Designing a minibinder against Lysobacter type II secretion system protein H

This site on type II secretion system protein H from Lysobacter poses a mixed chemical problem: a binder must cover greasy side chains on a helix while accommodating charged groups and exposed loop backbone nearby.

Target sequence: MAVPSLVSTINRNRLSGTANELVASLQYARLEAIKRNASVEVCRSADQSTCSSGSGPWAAWIVVVPDGDGNGTANDSRVLQSFQVKSPVEVRSAVGNGKFTYRPDGFARASDTPRGAFLNTSFDICIATSYPAENLRRVRLISGGRVATDSLDGNGRCS

Starting binder, 87 residues: SSHKLMAKLLKGYTIDAKDSEKEIVKKMKKHLKNNFVIKHMELIKVKEGMYLLMVTAYPKTDKEEDKRVHPIVLTEKDGKYLLKLLP

Predicted complex (target, then binder):
């Protein structure tokens, strides 16, 4: 076993593992929205408890029911899942404001309305490495529902 | 380049093979910190007498977006780990 192949294998497994966790979270969030007949958000998080707006890297993500148990506290939302992104992996997303919502019909939309255009967005899961050359996984949310993952060569860079 | 700077700093540098994994990481951080901002460092045992050290870092003269993972092989010879940066 050559050491460069080991480096590529380790990093490939990390890229695939994080991409798979994200895909699983998206599918979970969609099914929970349908099951609960309620909106379920997927959002950027810094603390795995609250959504963090902004355009920077995603240190974590959470799956949240915004109107949780309705107990009237300032923190009414309920976190259903969380995932901490582990170095050296980085996650970045094209989604605006660091979140999007699956509605009760199981579709995510670009605007905050029941009849808004279906959301098309993506997540880049990346390690700044040349081992492997395909150092990036792009998870795409297509027409508010379907999820596809591509492997891409980012020239050893994540931005 | 980040690669050239890392290769320069590793040239001729060795680590005592008796050092624990924690001591190896500590010494590598100390050796690199004057020239690199280190975002992550991980030491993986490949086999007896061989480690893979992966350093995510960028030169202090550069920006965070220029960071790279630098894979460094530590191979034991004559009581010391010799360090080789992969291309």

All structures and effects on binding described here come from computer modelling, with nothing measured. Each candidate is made from, and compared with, the best design so far, called the parent sequence.

1. What does L52H do, given that binder Leu52, on strand 2, rests against Val7 of the target helix? Result: It is expected to hurt and is dropped. The model cannot place this candidate reliably, but a polar imidazole is probably a poor partner for valine.

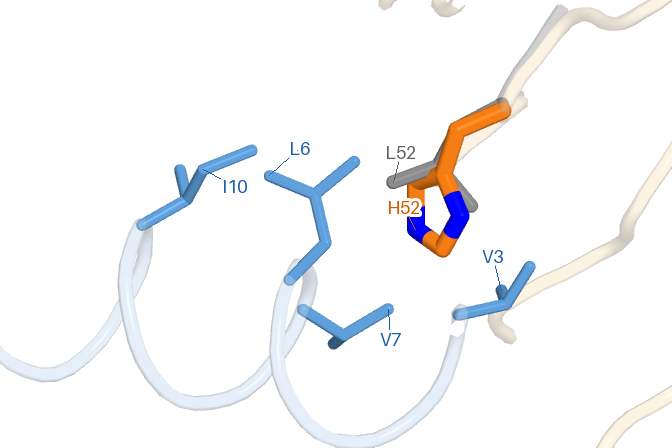
L52H beside target Val3, Leu6, Val7 and Ile10, with the old side chain gray, the new one orange and target residues blue. Throughout, dashed lines are the polar contacts of just the one model drawn; a bond that most other predictions lack is treated as absent in the text.

2. Binder Met54, on the same strand, also lies against target Val7, so how does M54Y fare? Result: This substitution is expected to hurt badly, and the parent sequence stays. No dependable binding arrangement emerges. A rigid ring may not fit where flexible methionine does.

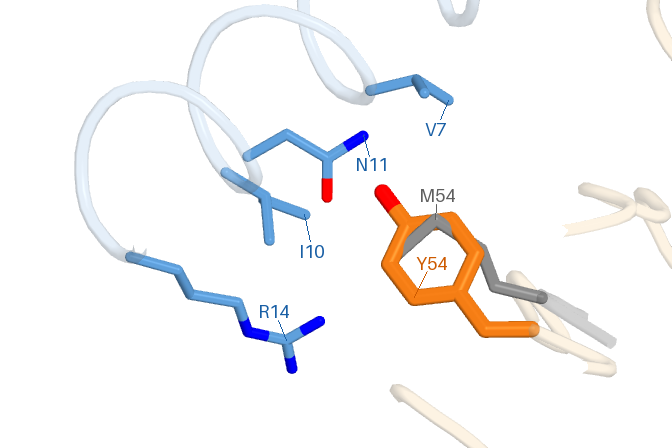
M54Y with target Val7, Ile10, Asn11 and Arg14.

3. What follows from H40V+T56E, where binder His40 on strand 1 meets target Ser87 and binder Thr56 on strand 2 grazes target Pro88? Result: The pair is expected to hurt greatly and is discarded. The complex is uncertain. Losing the ring or adding a charge near this target loop could be responsible.

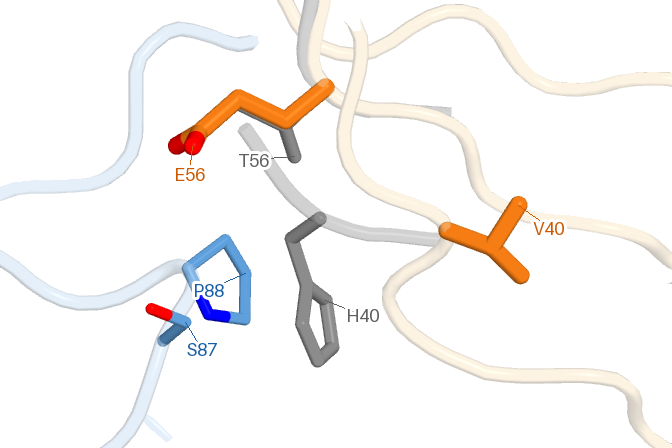
H40V+T56E overlaid on the parent's pose, near target Ser87 and Pro88.

4. Binder Arg68, on strand 3, lies against target Gly156 and hydrogen-bonds to its backbone, close to the target's positive Arg157. What does R68S do? Result: Serine is expected to hurt severely, so arginine stays. The candidate has no trustworthy placement. Serine is probably too short to reach that backbone, a loss that may outweigh any relief from repulsion.

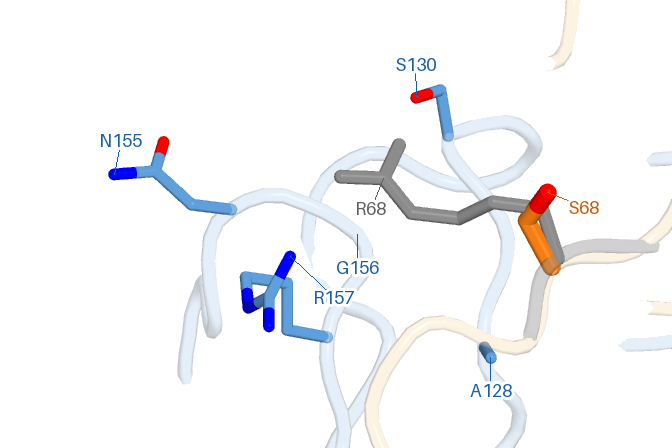
R68S overlaid on the parent's pose, with target Ala128, Gly156 and Arg157.

5. What about K67I, at a binder loop lysine that contacts target Glu90 and forms a salt bridge with it, while sitting near the target's like-charged Arg92? Result: It is expected to hurt and is set aside. New contacts cannot be read with confidence, but isoleucine cannot form the salt bridge, which likely matters.

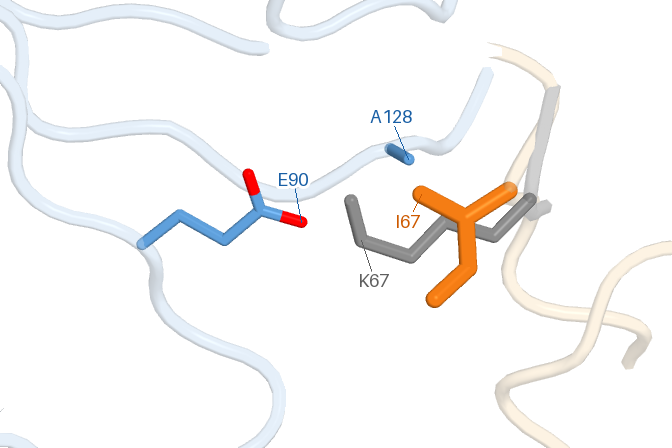
K67I beside target Glu90 and Ala128.

6. How does H40W fare, at the strand 1 histidine that touches target Ser87? Result: Tryptophan is expected to help greatly, and this candidate becomes the parent sequence. Binder Trp40 keeps the contact with target Ser87 and also covers Pro88. Aromatic faces pair well with proline rings, so the broader indole probably buries this loop more fully.

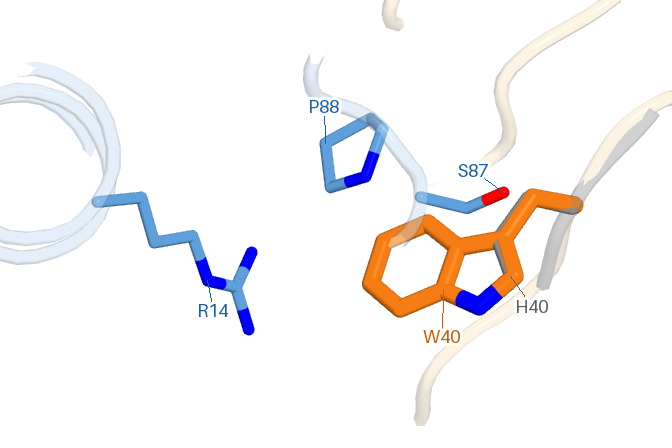
H40W with target Arg14, Ser87 and Pro88.

7. What does K67M do at the binder lysine that pairs with target Glu90, near Arg92? Result: Methionine is expected to hurt badly and is not kept. The model settles on no reliable complex. Since both a branched and a lysine-like neutral side chain do worse, the positive charge appears to be what counts.

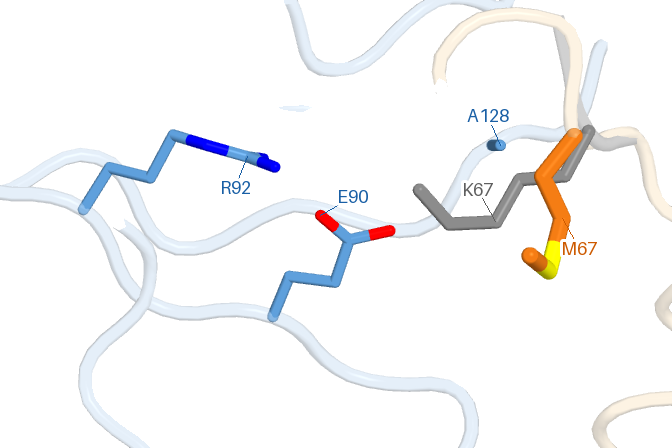
K67M superimposed on the parent's pose, beside target Glu90, Arg92 and Ala128.

8. Binder Met54 now only brushes target Val7, Ile10, Asn11 and Arg14, while binder Asp66, in a loop, forms a salt bridge with target Arg157. What comes of M54K+D66F? Result: Together they are expected to hurt severely, leaving the parent sequence unchanged. Placement is unreliable. Phenylalanine gives up the charge pair and lysine brings charge to a partly greasy patch, so either could be at fault.

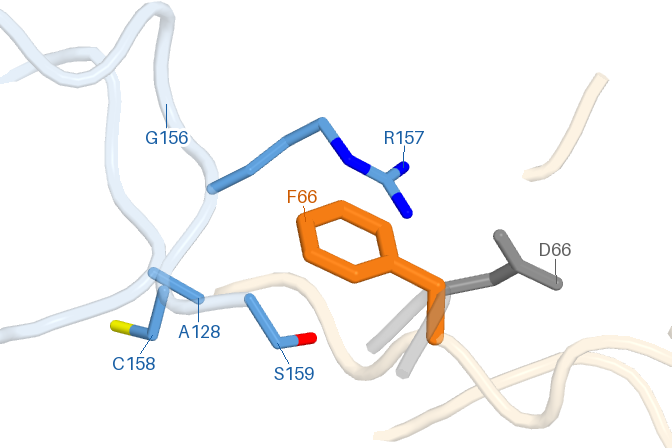
D66F laid onto the parent's pose, near target Gly156, Arg157 and Ser159.

9. What happens with L9V+V25L, in binder helices 1 and 2, where neither residue keeps contact with the target? Result: The pair is expected to help and joins the parent sequence. Neither new side chain engages the target steadily, and a backbone hydrogen bond between binder Glu65 and target Arg157 disappears. The contacts do not explain the gain.

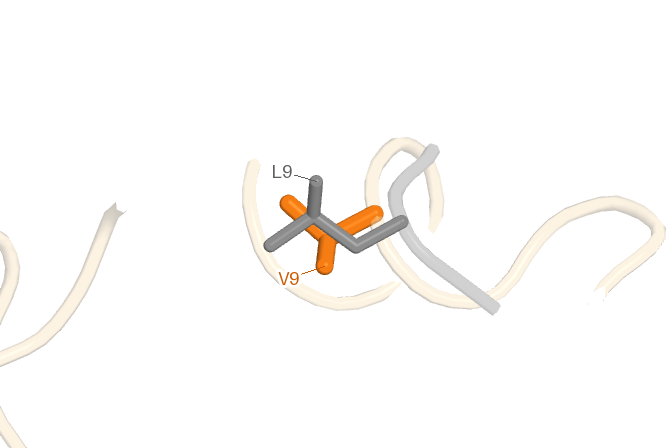
L9V, with no target residue near enough to draw.

10. How does V46I+M54R fare, with binder Val46 on strand 1 against target Leu6 and binder Met54 skimming the same helix? Result: This candidate is expected to hurt greatly and is dropped. Its binding geometry is unresolved. Arginine may be repelled by target Arg14 or simply fit poorly, though isoleucine's share is unknown.

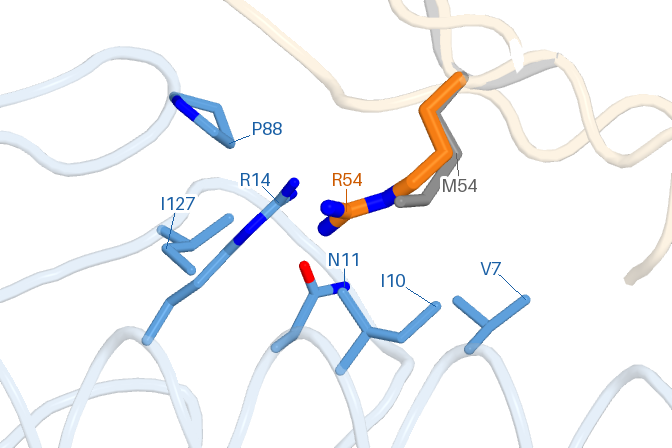
M54R laid onto the parent's pose, with target Val7, Ile10, Asn11 and Arg14.

11. What does L52F do at the strand 2 leucine touching target Val7? Result: Phenylalanine is expected to hurt badly, so leucine stays. Binder Phe52 reaches target Val3, Leu6, Val7 and Ile10. Binder Met54 gains contact with target Val7, and binder Leu86 replaces Val73 against target Val3. Wider contact does not account for the loss, although the ring may shift the helix unfavorably. Taken with L52H, this suggests that rings suit the position poorly.

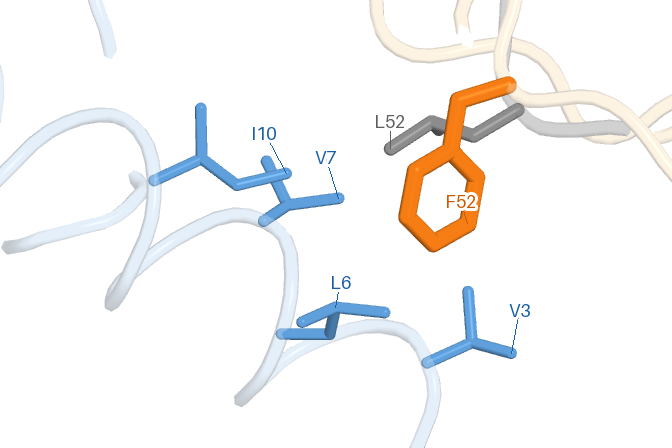
L52F among target Val3, Leu6, Val7 and Ile10.

12. What about H3F+L82I, on binder helix 1 and strand 4, both without lasting target contact? Result: The pair is expected to make little difference and is not carried forward. Neither new residue holds the target, which fits the outcome, although binder Glu65 regains its backbone hydrogen bond with target Arg157.

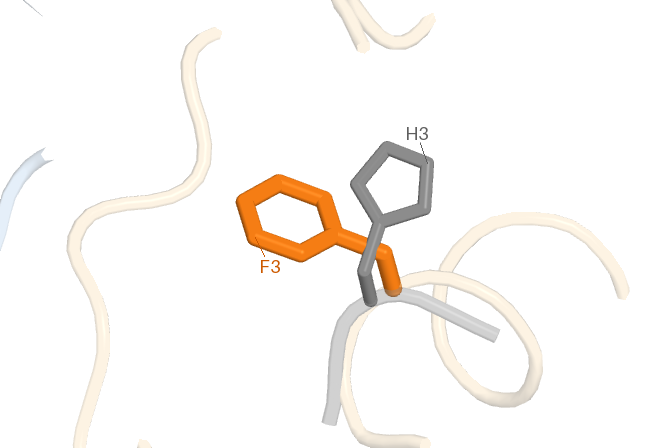
H3F, with no target residue within drawing range.

13. Binder Val69, on strand 3, sits against target Ala128 and Thr129 and shares a backbone-to-backbone hydrogen bond with Ala128. What does V69Q do? Result: Glutamine is expected to help and enters the parent sequence. It keeps the backbone bond and the Thr129 contact, and adds hydrogen bonds to target Asn11 and Thr129. Binder Glu65 also recovers its bond with target Arg157. The gain probably comes from the amide linking polar groups on the target's helix and loop.

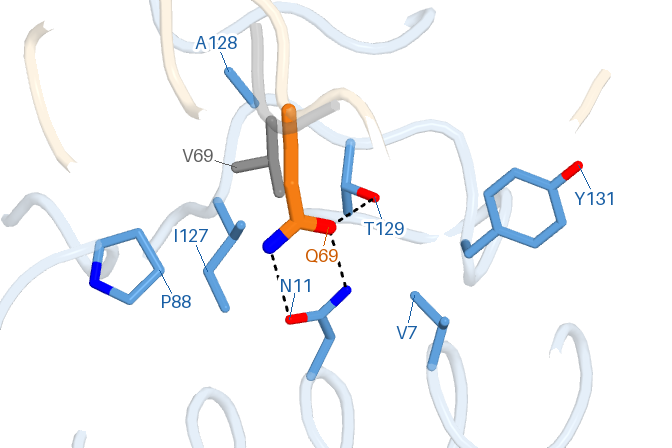
V69Q with target Asn11, Ile127, Ala128 and Thr129.

14. How does P71V fare, at a strand 3 proline nestled against target Val7 and Tyr131? Result: No appreciable change is expected, and proline stays. Binder Val71 touches target Val7 but not Tyr131. Binder Ile44 picks up target Ile10, binder Leu52 moves from target Val7 to Leu6, and binder Val73 leaves target Val3. These gains and losses may cancel.

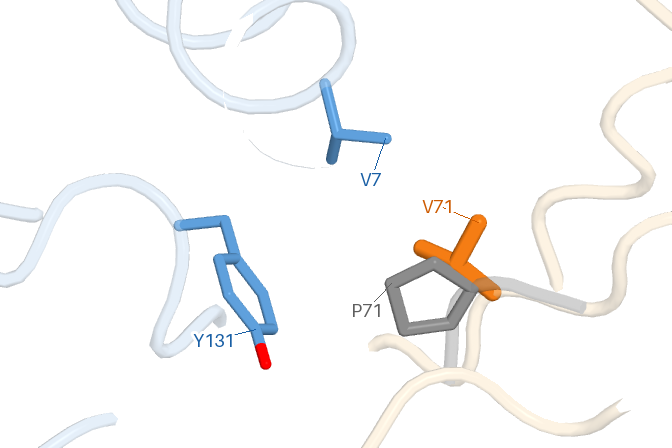
P71V beside target Val7 and Tyr131.

15. What follows from M50Y+R68Q, where binder Met50 on strand 2 grazes target Val3 and binder Arg68 holds the backbone of target Gly156? Result: The combination is expected to hurt and is not adopted. Binder Tyr50 settles against target Val3, but binder Gln68 loses Gly156 and only brushes target Ala128. Given R68S, losing arginine is the likelier cause, though tyrosine is not tested alone.

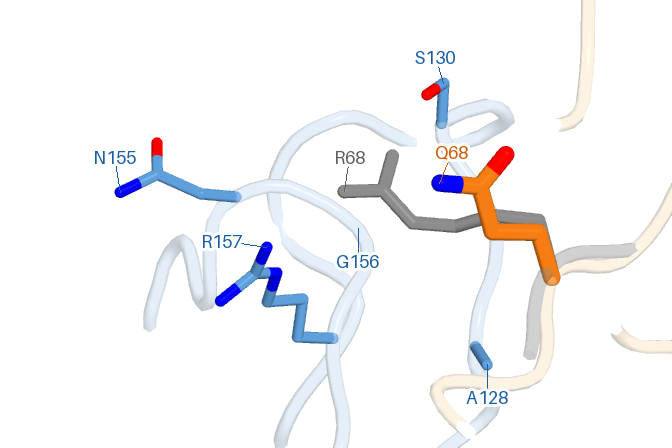
R68Q with target Ala128, Gly156 and Arg157.

The best design overall carries L9V+V25L+H40W+V69Q. Together these substitutions are expected to help greatly relative to the start, and the interface is predicted with confidence.

Final sequence: SSHKLMAKVLKGYTIDAKDSEKEILKKMKKHLKNNFVIKWMELIKVKEGMYLLMVTAYPKTDKEEDKRQHPIVLTEKDGKYLLKLLP

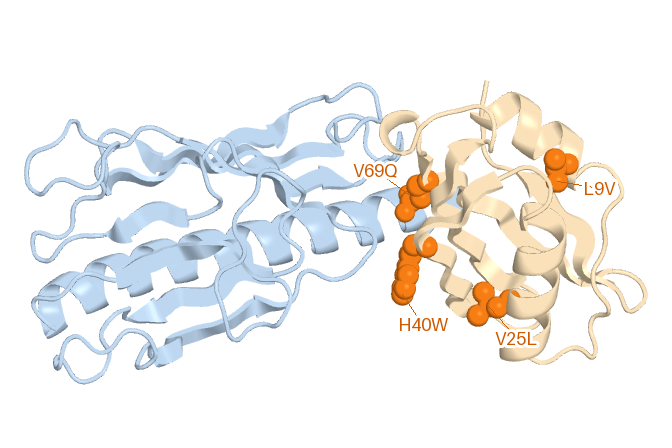
The final complex, with the target pale blue, the binder pale orange and side chains that differ from the start as orange spheres.

What does this target want from a binder? The predictions favor a broad aromatic at binder position 40, over target Ser87 and Pro88, and glutamine at 69, bonding to target Asn11 and Thr129. They also favor keeping binder Lys67 opposite target Glu90 and binder Arg68 at the backbone of target Gly156, despite like charges nearby. Binder Glu42 and Asp66 form modelled salt bridges with target Arg14 and Arg157 respectively, though neither is tested alone.

Along the target helix, the predictions favor moderate nonpolar side chains, particularly binder Leu52 and Met54. Binder Val46, Val73 and Leu86 add to this surface, and position 71 accepts proline or valine. Binder Val9 and Leu25 are favored as a pair, for reasons that remain unclear.

The predictions argue against histidine or phenylalanine at 52, tyrosine at 54, neutral replacements at 67 and shorter side chains at 68. Positive charge at 54 also looks unfavorable, but appears only alongside other substitutions.